Interviewer: The target is the tellurite resistance protein TerB from Prevotellaceae: MEKIIQVVRLMAKTGLFFASVDGIYQERERQYINDYVSGIEQIGDITPELKGEVYGTLNRKFTLDEIISDTRNLLDGFHEMERLSILKGIRSFITKVMNADGHVHPLEHENYKLWKLAFGLQ

The starting antibody Fv, numbered sequentially along each chain, is: VH: EVQLVQSGAEVKKPGSSVKVSCKASGYTSTNSFFHWVRQAPGQSLEWIGYIYSPLGYSDYNQKFKNRATLTVDNPTNTAYMELSSLRSEDTAFYYCVNVAGRGIYWGQGTLVTVSS VL: DIQLTQSPSTLSASVGDRVTITCRASESIEEDGLKLLTWFQQKPGKAPKLLMYATSNLGSGVPSRFSGSGSGTEFTLTISSLQPDDFATYYCQQDNFNPWSFGQGTKVEVK

Backbone model:
Amino acid sequence: MEKIIQVVRLMAKTGLFFASVDGIYQERERQYINDYVSGIEQIGDITPELKGEVYGTLNRKFTLDEIISDTRNLLDGFHEMERLSILKGIRSFITKVMNADGHVHPLEHENYKLWKLAFGLQ
Amino acid sequence: EVQLVQSGAEVKKPGSSVKVSCKASGYTSTNSFFHWVRQAPGQSLEWIGYIYSPLGYSDYNQKFKNRATLTVDNPTNTAYMELSSLRSEDTAFYYCVNVAGRGIYWGQGTLVTVSS
Amino acid sequence: DIQLTQSPSTLSASVGDRVTITCRASESIEEDGLKLLTWFQQKPGKAPKLLMYATSNLGSGVPSRFSGSGSGTEFTLTISSLQPDDFATYYCQQDNFNPWSFGQGTKVEVK
């Protein structure tokens, strides 16, 4: 289903964005994101080939605006009752990615606060 | 590394407005946050608000919400803080604070003196 | 709004002393499993300079004699062996919740 591919792409993109500082992220953060995406694969028909293609398209810098826009587009495909649960799942993922090495950088924290504001989370 | 250069000191009369500029250099991303903080002589620091440079989203300390306006000019990477209806208690150093990359960077400060 | 109270407000010390500054928040500043307290150093006539972020991480170029710890409502900054360059005013700051809060400052001065 295209929804599952959209979810995998969004989570990989979101994780890479919040893992990076000046476009640089650590190998353990990359591994954490890969393990998370692999867990999603158990829910759908996502091959290693498709996962490689998704990560291949994510070899550029992303803006917070893109992440917010992509998240809104995903949520539009879900029932309103599901949207808060999905957002809380994404929030949990973001905080774990930012804190993967115990060092939450100032910009990551500011981006996270604005991301929460964009979706009415506190 | 980010460098912030603020406009020079200003002397203002009560009831007037001031606009302080803050030019950021040394980074290639438009994804950054400009905060404004002031420090009255001999006092602690006080947060005024912030603006998110790419989209101009802003939020303000409630104390300043009706008098402060934060803007940003993306092509020049310059943030502005305008404070209206000035009073003598607005006399302070005004700092821009940029959150970018791995750090928090402060401008040199702009002394605004409000006296008759 | 979250209030931060530093102790002591003024501290007299000699070069080589171990110095500890405490910052107490009126309510927990931990959010979503994050304990984010920032420390700034300010010398007279200068802008504040980032010292520590996220409770325990040194800012760029900050000597390793500085360390930070804490959680919830209580945080500390420690200077293991005070140097002449360390006589300054220190501020804690939280930015998990808007508005930002700053402590009232701790002035470390020559004994």

Designer: None of these antibodies has been made or tested, so every structure and binding effect is a prediction.

Interviewer: Would dropping heavy-chain Tyr52Phe from the panel mean missing a better binder?

Designer: No, predicted binding declines. In CDR-H2, Tyr52 rests against target Leu64 and Leu114 and hydrogen-bonds to Asp65. Phenylalanine lacks the hydroxyl, which may help anchor the starting design, though the variant cannot be placed reliably.

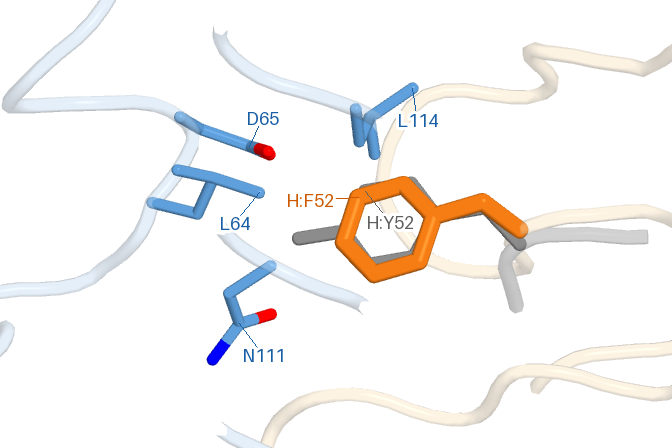
Heavy-chain Tyr52Phe near target Leu64, Asp65 and Leu114, with the old side chain gray, the new one orange and target residues blue. Each close-up shows one of several predicted models, with close polar atoms joined by dashes; a bond that most other predictions lack is treated as absent in the text.

Interviewer: Tag light-chain Asn57Tyr: better, worse or tie?

Designer: Worse, by prediction. This CDR-L2 asparagine hydrogen-bonds to target His103. A bulky ring may not fit beside that loop, but the variant's position is too uncertain to tell.

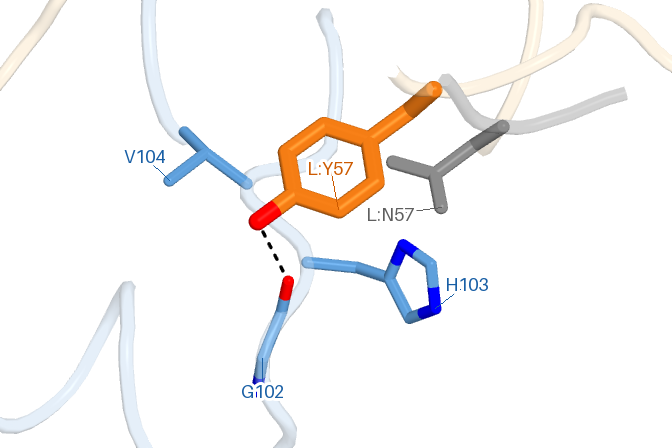
Light-chain Asn57Tyr near target Gly102, His103 and Val104.

Interviewer: If light-chain Leu36Val goes in, what happens to binding?

Designer: Predicted binding increases greatly, making this the running best. Both side chains touch target Val104 and His109 from CDR-L1, so the contacts don't explain the gain.

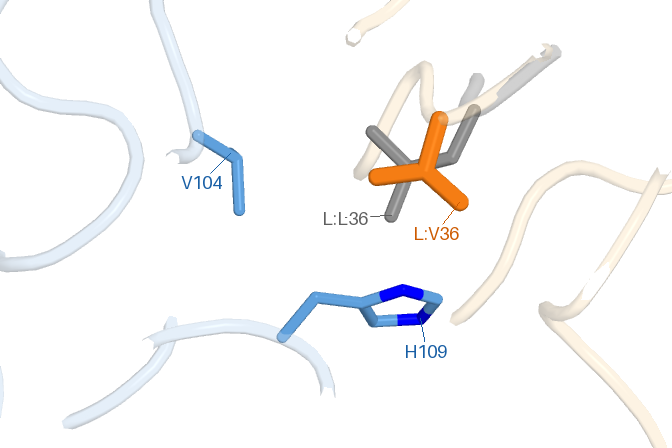
Light-chain Leu36Val beside target Val104 and His109.

Interviewer: Do light-chain Leu34Phe and Asp95Gln together favour binding or disfavour it?

Designer: Neither, the predictions suggest, so the running best stands. Phe34 keeps leucine's contacts with target Thr95, Asn99 and Tyr112 and adds Met98, Val104 and His109. In CDR-L3, Gln95 removes a negative charge near target Glu110 but loses a hydrogen bond to His109. Gains and losses may cancel.

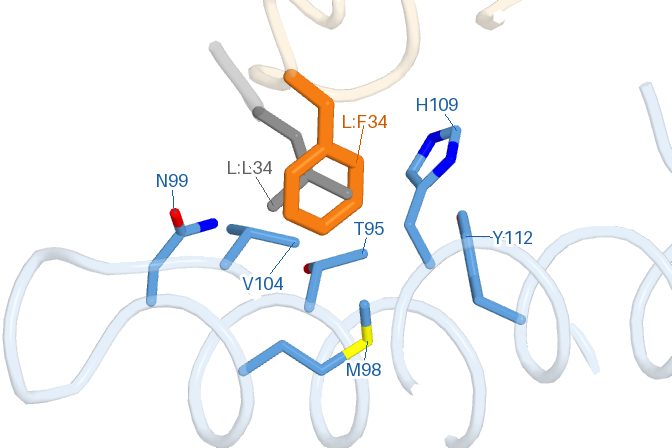
Light-chain Leu34Phe among target Met98, Asn99, Val104 and Tyr112.

Interviewer: Would I miss a better binder by dropping heavy-chain Asn31Val with light-chain Val36His?

Designer: No, expected binding falls sharply, and no dependable arrangement emerges. Asn31 only grazes target Thr63, whereas Val36 sits against Val104 and His109. A polar ring may suit that spot poorly, though either mutation could be responsible.

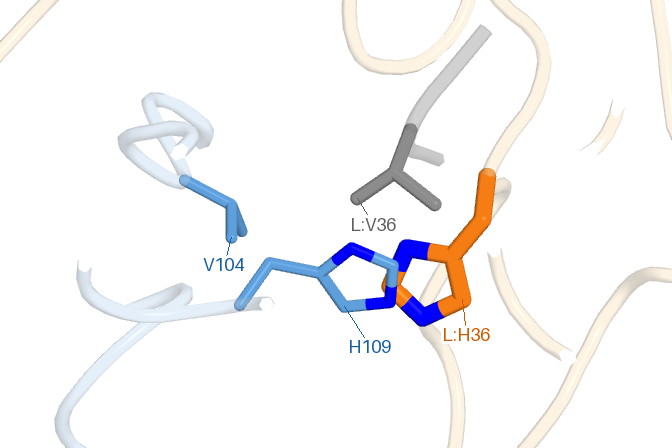
Light-chain Val36His near target Val104 and His109.

Interviewer: Better, worse or tie for heavy-chain Val99Phe with light-chain Leu34Asp?

Designer: Much worse in the model, with no trustworthy placement. Val99, in CDR-H3, nestles against target Pro106 and Glu110, where phenylalanine might be crowded. Asp34 would put a charge where leucine covers target Tyr112 and its neighbours.

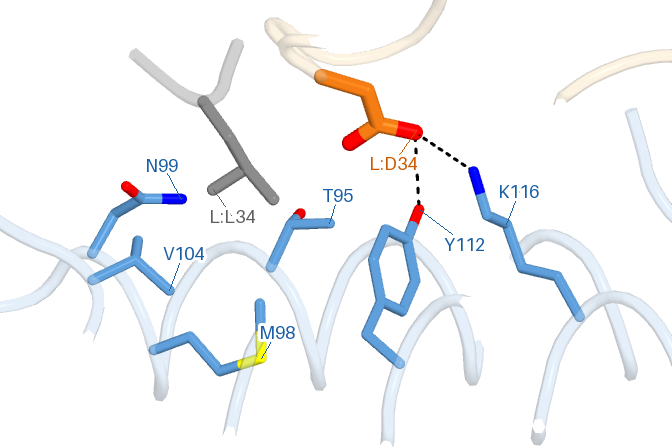
Light-chain Leu34Asp near target Thr95, Asn99 and Tyr112.

Interviewer: What happens on introducing heavy-chain His35Leu and Tyr50Thr plus light-chain Glu31Ser?

Designer: Computed binding decreases steeply, and the complex becomes uncertain. His35 hydrogen-bonds to target Glu110, Glu31 forms a salt bridge with target Lys116, and Tyr50 brushes target Leu114 and Leu117. Leucine cannot make that hydrogen bond, nor serine that salt bridge, but their effects can't be separated.

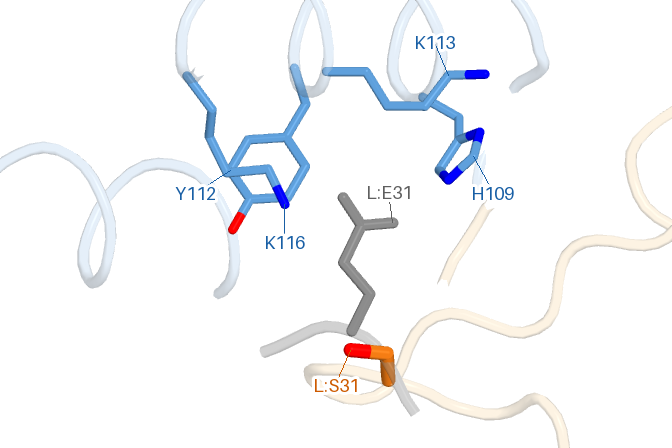
Light-chain Glu31Ser near target His109, Tyr112 and Lys116.

Interviewer: Do heavy-chain Phe33Tyr and Ala100Asn favour binding or disfavour it?

Designer: They favour it in the prediction, and both join the running best. In CDR-H1, Tyr33 keeps the ring's contacts with target Leu107, Glu110, Asn111 and Leu114, and adds a hydrogen bond to Asn111. Asn100 makes only glancing contact, but the neighbouring Gly101 backbone now bonds to target His105. Either mutation could contribute.

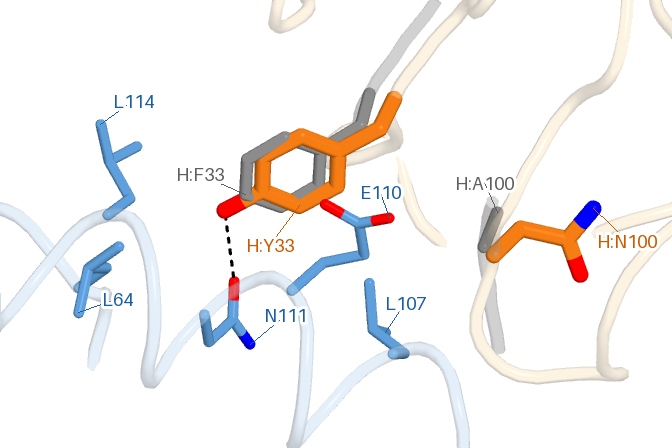
Heavy-chain Phe33Tyr and Ala100Asn with target Leu107, Glu110, Asn111 and Leu114.

Interviewer: If I leave out heavy-chain Asn31Ile with Tyr52Leu, do I lose a better binder?

Designer: No, modelled binding drops a long way. Ile31 settles against target Leu107, but Leu52 scarcely reaches target Leu114, which tyrosine covered. Heavy-chain Tyr33 loses Leu114 too, so uncovering that hydrophobic residue may be the cost.

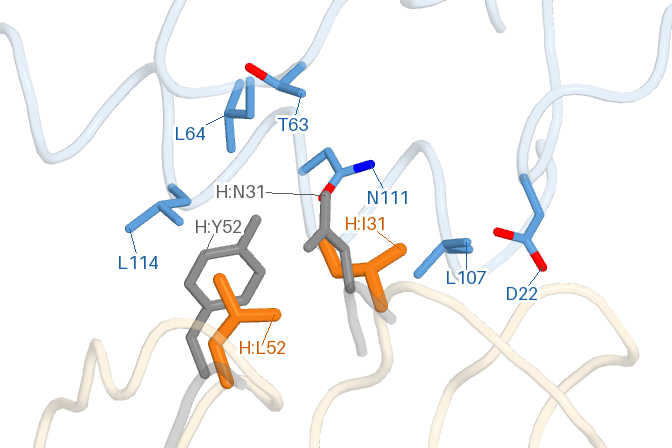
Heavy-chain Asn31Ile and Tyr52Leu near target Leu107 and Leu114.

Interviewer: How would you tag light-chain Tyr53Leu with Asp95Arg?

Designer: Predicted to be far worse. Arg95 pairs with target Glu110 but gives up aspartate's salt bridge to Lys113. In the framework, Leu53 loses tyrosine's hydrogen bond to target His109 and most of its contact with Val104 and Pro106. The antibody shifts, and heavy-chain Tyr33 loses its bond to target Asn111. One attractive charge pair apparently cannot compensate.

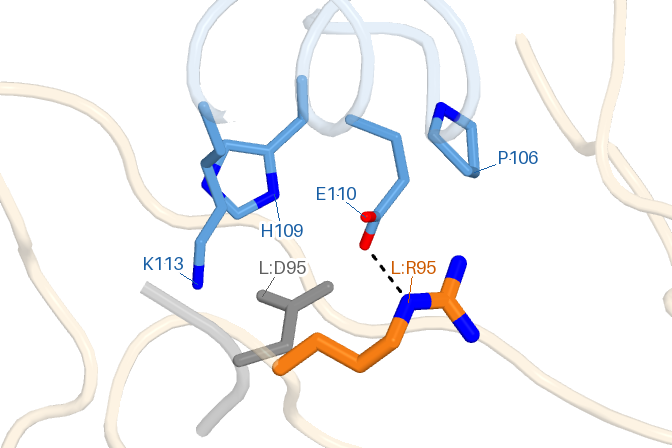
Light-chain Asp95Arg near target Glu110 and Lys113.

Interviewer: Suppose heavy-chain Leu55Thr goes in with light-chain Leu34Phe and Val36Met. What does binding do?

Designer: It is expected to increase, and the running best takes all three. Phe34 again spreads across target Thr95, Met98, Asn99, Val104, His109 and Tyr112. Met36 reaches target Val104 as well as His109, while Thr55 eases away from target Asp65. Fuller hydrophobic packing plausibly helps, though no mutation is tested alone.

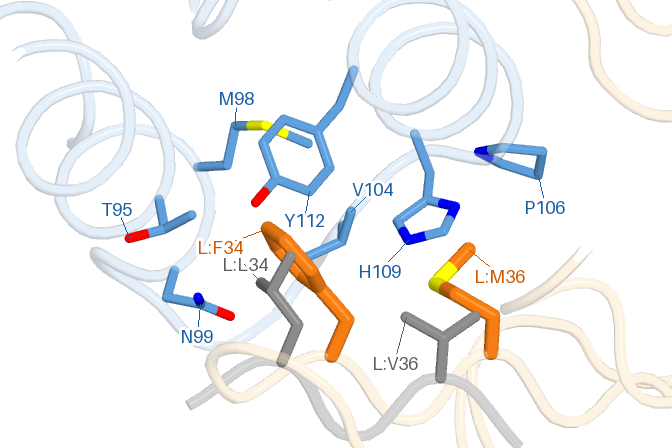
Light-chain Leu34Phe and Val36Met against target Met98, Val104, His109 and Tyr112.

Interviewer: Is binding favoured or disfavoured by heavy-chain Gly101Pro with Arg102Tyr?

Designer: Strongly disfavoured, as modelled. The antibody moves, and this stretch of CDR-H3 trades its backbone bond to target His105 for one to Asn111. Position 102 makes little contact either way. Heavy-chain Tyr33 loses its hold on target Leu107, Glu110 and Asn111.

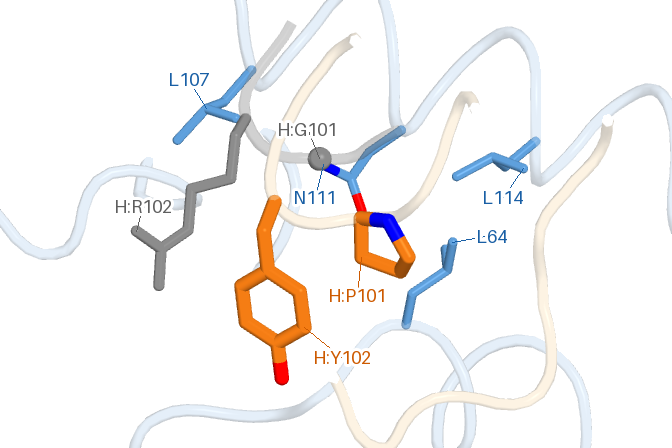
Heavy-chain Gly101Pro and Arg102Tyr near target Leu107, Asn111 and Leu114, with the old binder overlaid on the new pose.

Interviewer: Would dropping heavy-chain Gly101Pro on its own cost me a better binder?

Designer: No, predicted binding again declines sharply, with the same displacement, so proline alone is enough. It has a rigid ring and no backbone NH, and probably cannot reproduce glycine's fit beside target His105.

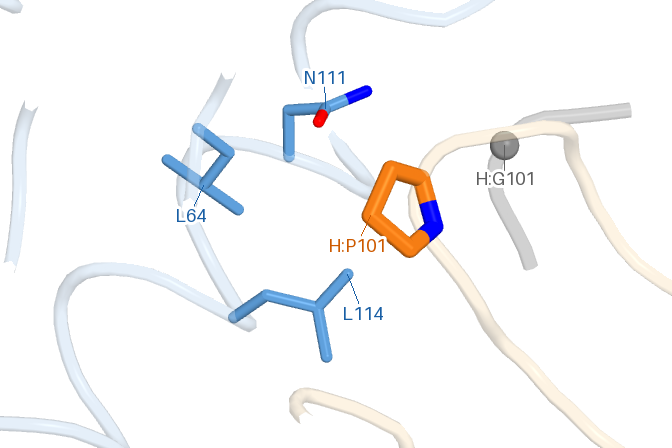
Heavy-chain Gly101Pro near target Leu64, Asn111 and Leu114, with the old binder overlaid on the new pose.

Interviewer: And your tag for heavy-chain Gly101Pro with light-chain Lys35Gln?

Designer: Far worse, computationally. Neither lysine nor glutamine at 35 holds a steady contact with the target. Pro101 lies against target Leu64 and Leu114, and the antibody shifts much as with proline alone.

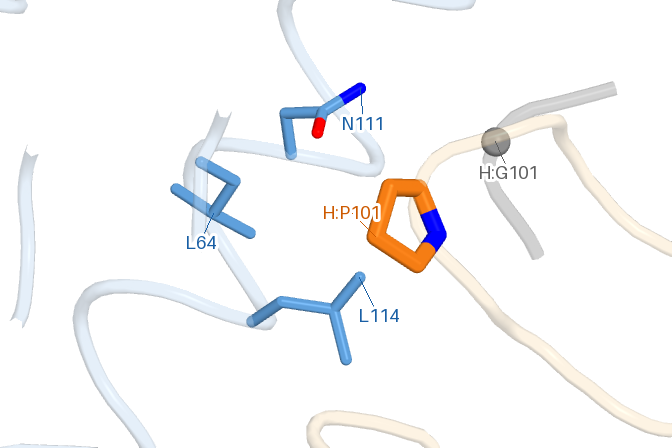
Heavy-chain Gly101Pro beside target Leu64 and Leu114, with the old binder overlaid on the new pose.

Interviewer: What happens to binding with heavy-chain Tyr33Leu and light-chain Glu31Arg?

Designer: It is predicted to decrease. Leu33 retains only target Leu114, losing tyrosine's other packing and its hydrogen bonds. Arg31 replaces salt bridges to target Arg91 and Lys116 with a positive charge near Lys116. The antibody shifts, and both changes may be costly.

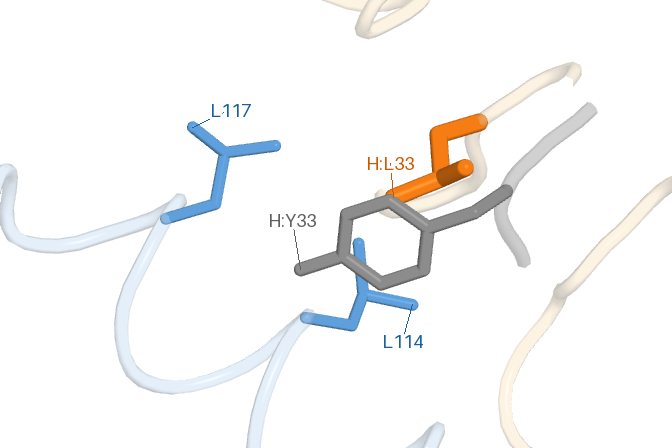
Heavy-chain Tyr33Leu near target Leu114 and Leu117, with the old binder overlaid on the new pose.

Interviewer: Does heavy-chain Val99Asp favour binding or disfavour it?

Designer: The model says it disfavours it. Aspartate still touches target Pro106 and Leu107, even bonding to Leu107's backbone, but loses contact with Glu110. The bond from heavy-chain Gly101 to target His105 also disappears. A negative charge probably suits this nonpolar spot beside a glutamate poorly.

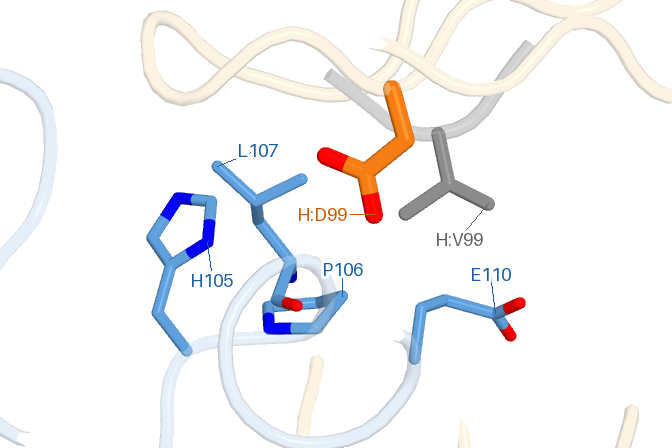
Heavy-chain Val99Asp near target His105, Pro106, Leu107 and Glu110.

Interviewer: Which design comes out best overall?

Designer: The one carrying heavy-chain Phe33Tyr, Leu55Thr and Ala100Asn with light-chain Leu34Phe and Leu36Met, the last by way of valine. It is predicted to bind far better than the start, with a confidently modelled interface: VH: EVQLVQSGAEVKKPGSSVKVSCKASGYTSTNSYFHWVRQAPGQSLEWIGYIYSPTGYSDYNQKFKNRATLTVDNPTNTAYMELSSLRSEDTAFYYCVNVNGRGIYWGQGTLVTVSS VL: DIQLTQSPSTLSASVGDRVTITCRASESIEEDGFKMLTWFQQKPGKAPKLLMYATSNLGSGVPSRFSGSGSGTEFTLTISSLQPDDFATYYCQQDNFNPWSFGQGTKVEVK

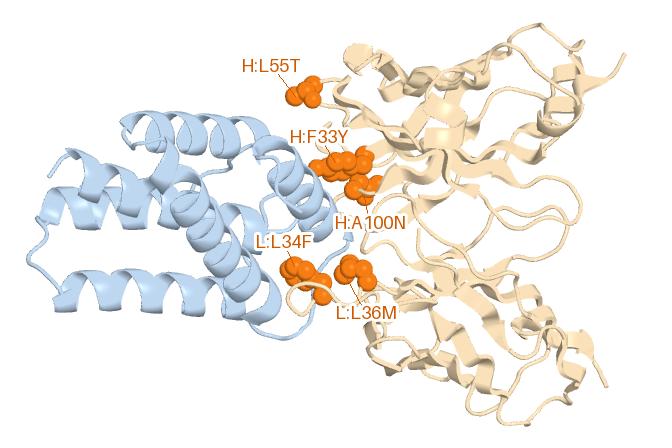
The final complex, with the target pale blue, the binder pale orange and side chains that differ from the start as orange spheres.

Interviewer: What does this target want from a binder?

Designer: The predictions favour nonpolar packing edged with well-matched polar groups. On the heavy chain, that means tyrosines at 33 and 52 around target Leu114, with Tyr33 bonding to Asn111. It also means His35 facing target Glu110, a small nonpolar residue at 99 against Pro106 and Leu107, and glycine at 101 beside His105.

On the light chain, they favour hydrophobic side chains at 34 and 36 over target Met98, Val104, His109 and Tyr112, with phenylalanine and methionine in the best design. Acidic residues at 31 and 32 complement target Arg91 and Lys116, Tyr53 covers Pro106, and Asn57 bonds to His103.

The clearest things to avoid are proline at heavy-chain 101, aspartate at heavy-chain 99, phenylalanine at heavy-chain 52 and tyrosine at light-chain 57. Aspartate at light-chain 34 and arginine at light-chain 31 or 95 also look unfavourable, though they appear only alongside other mutations.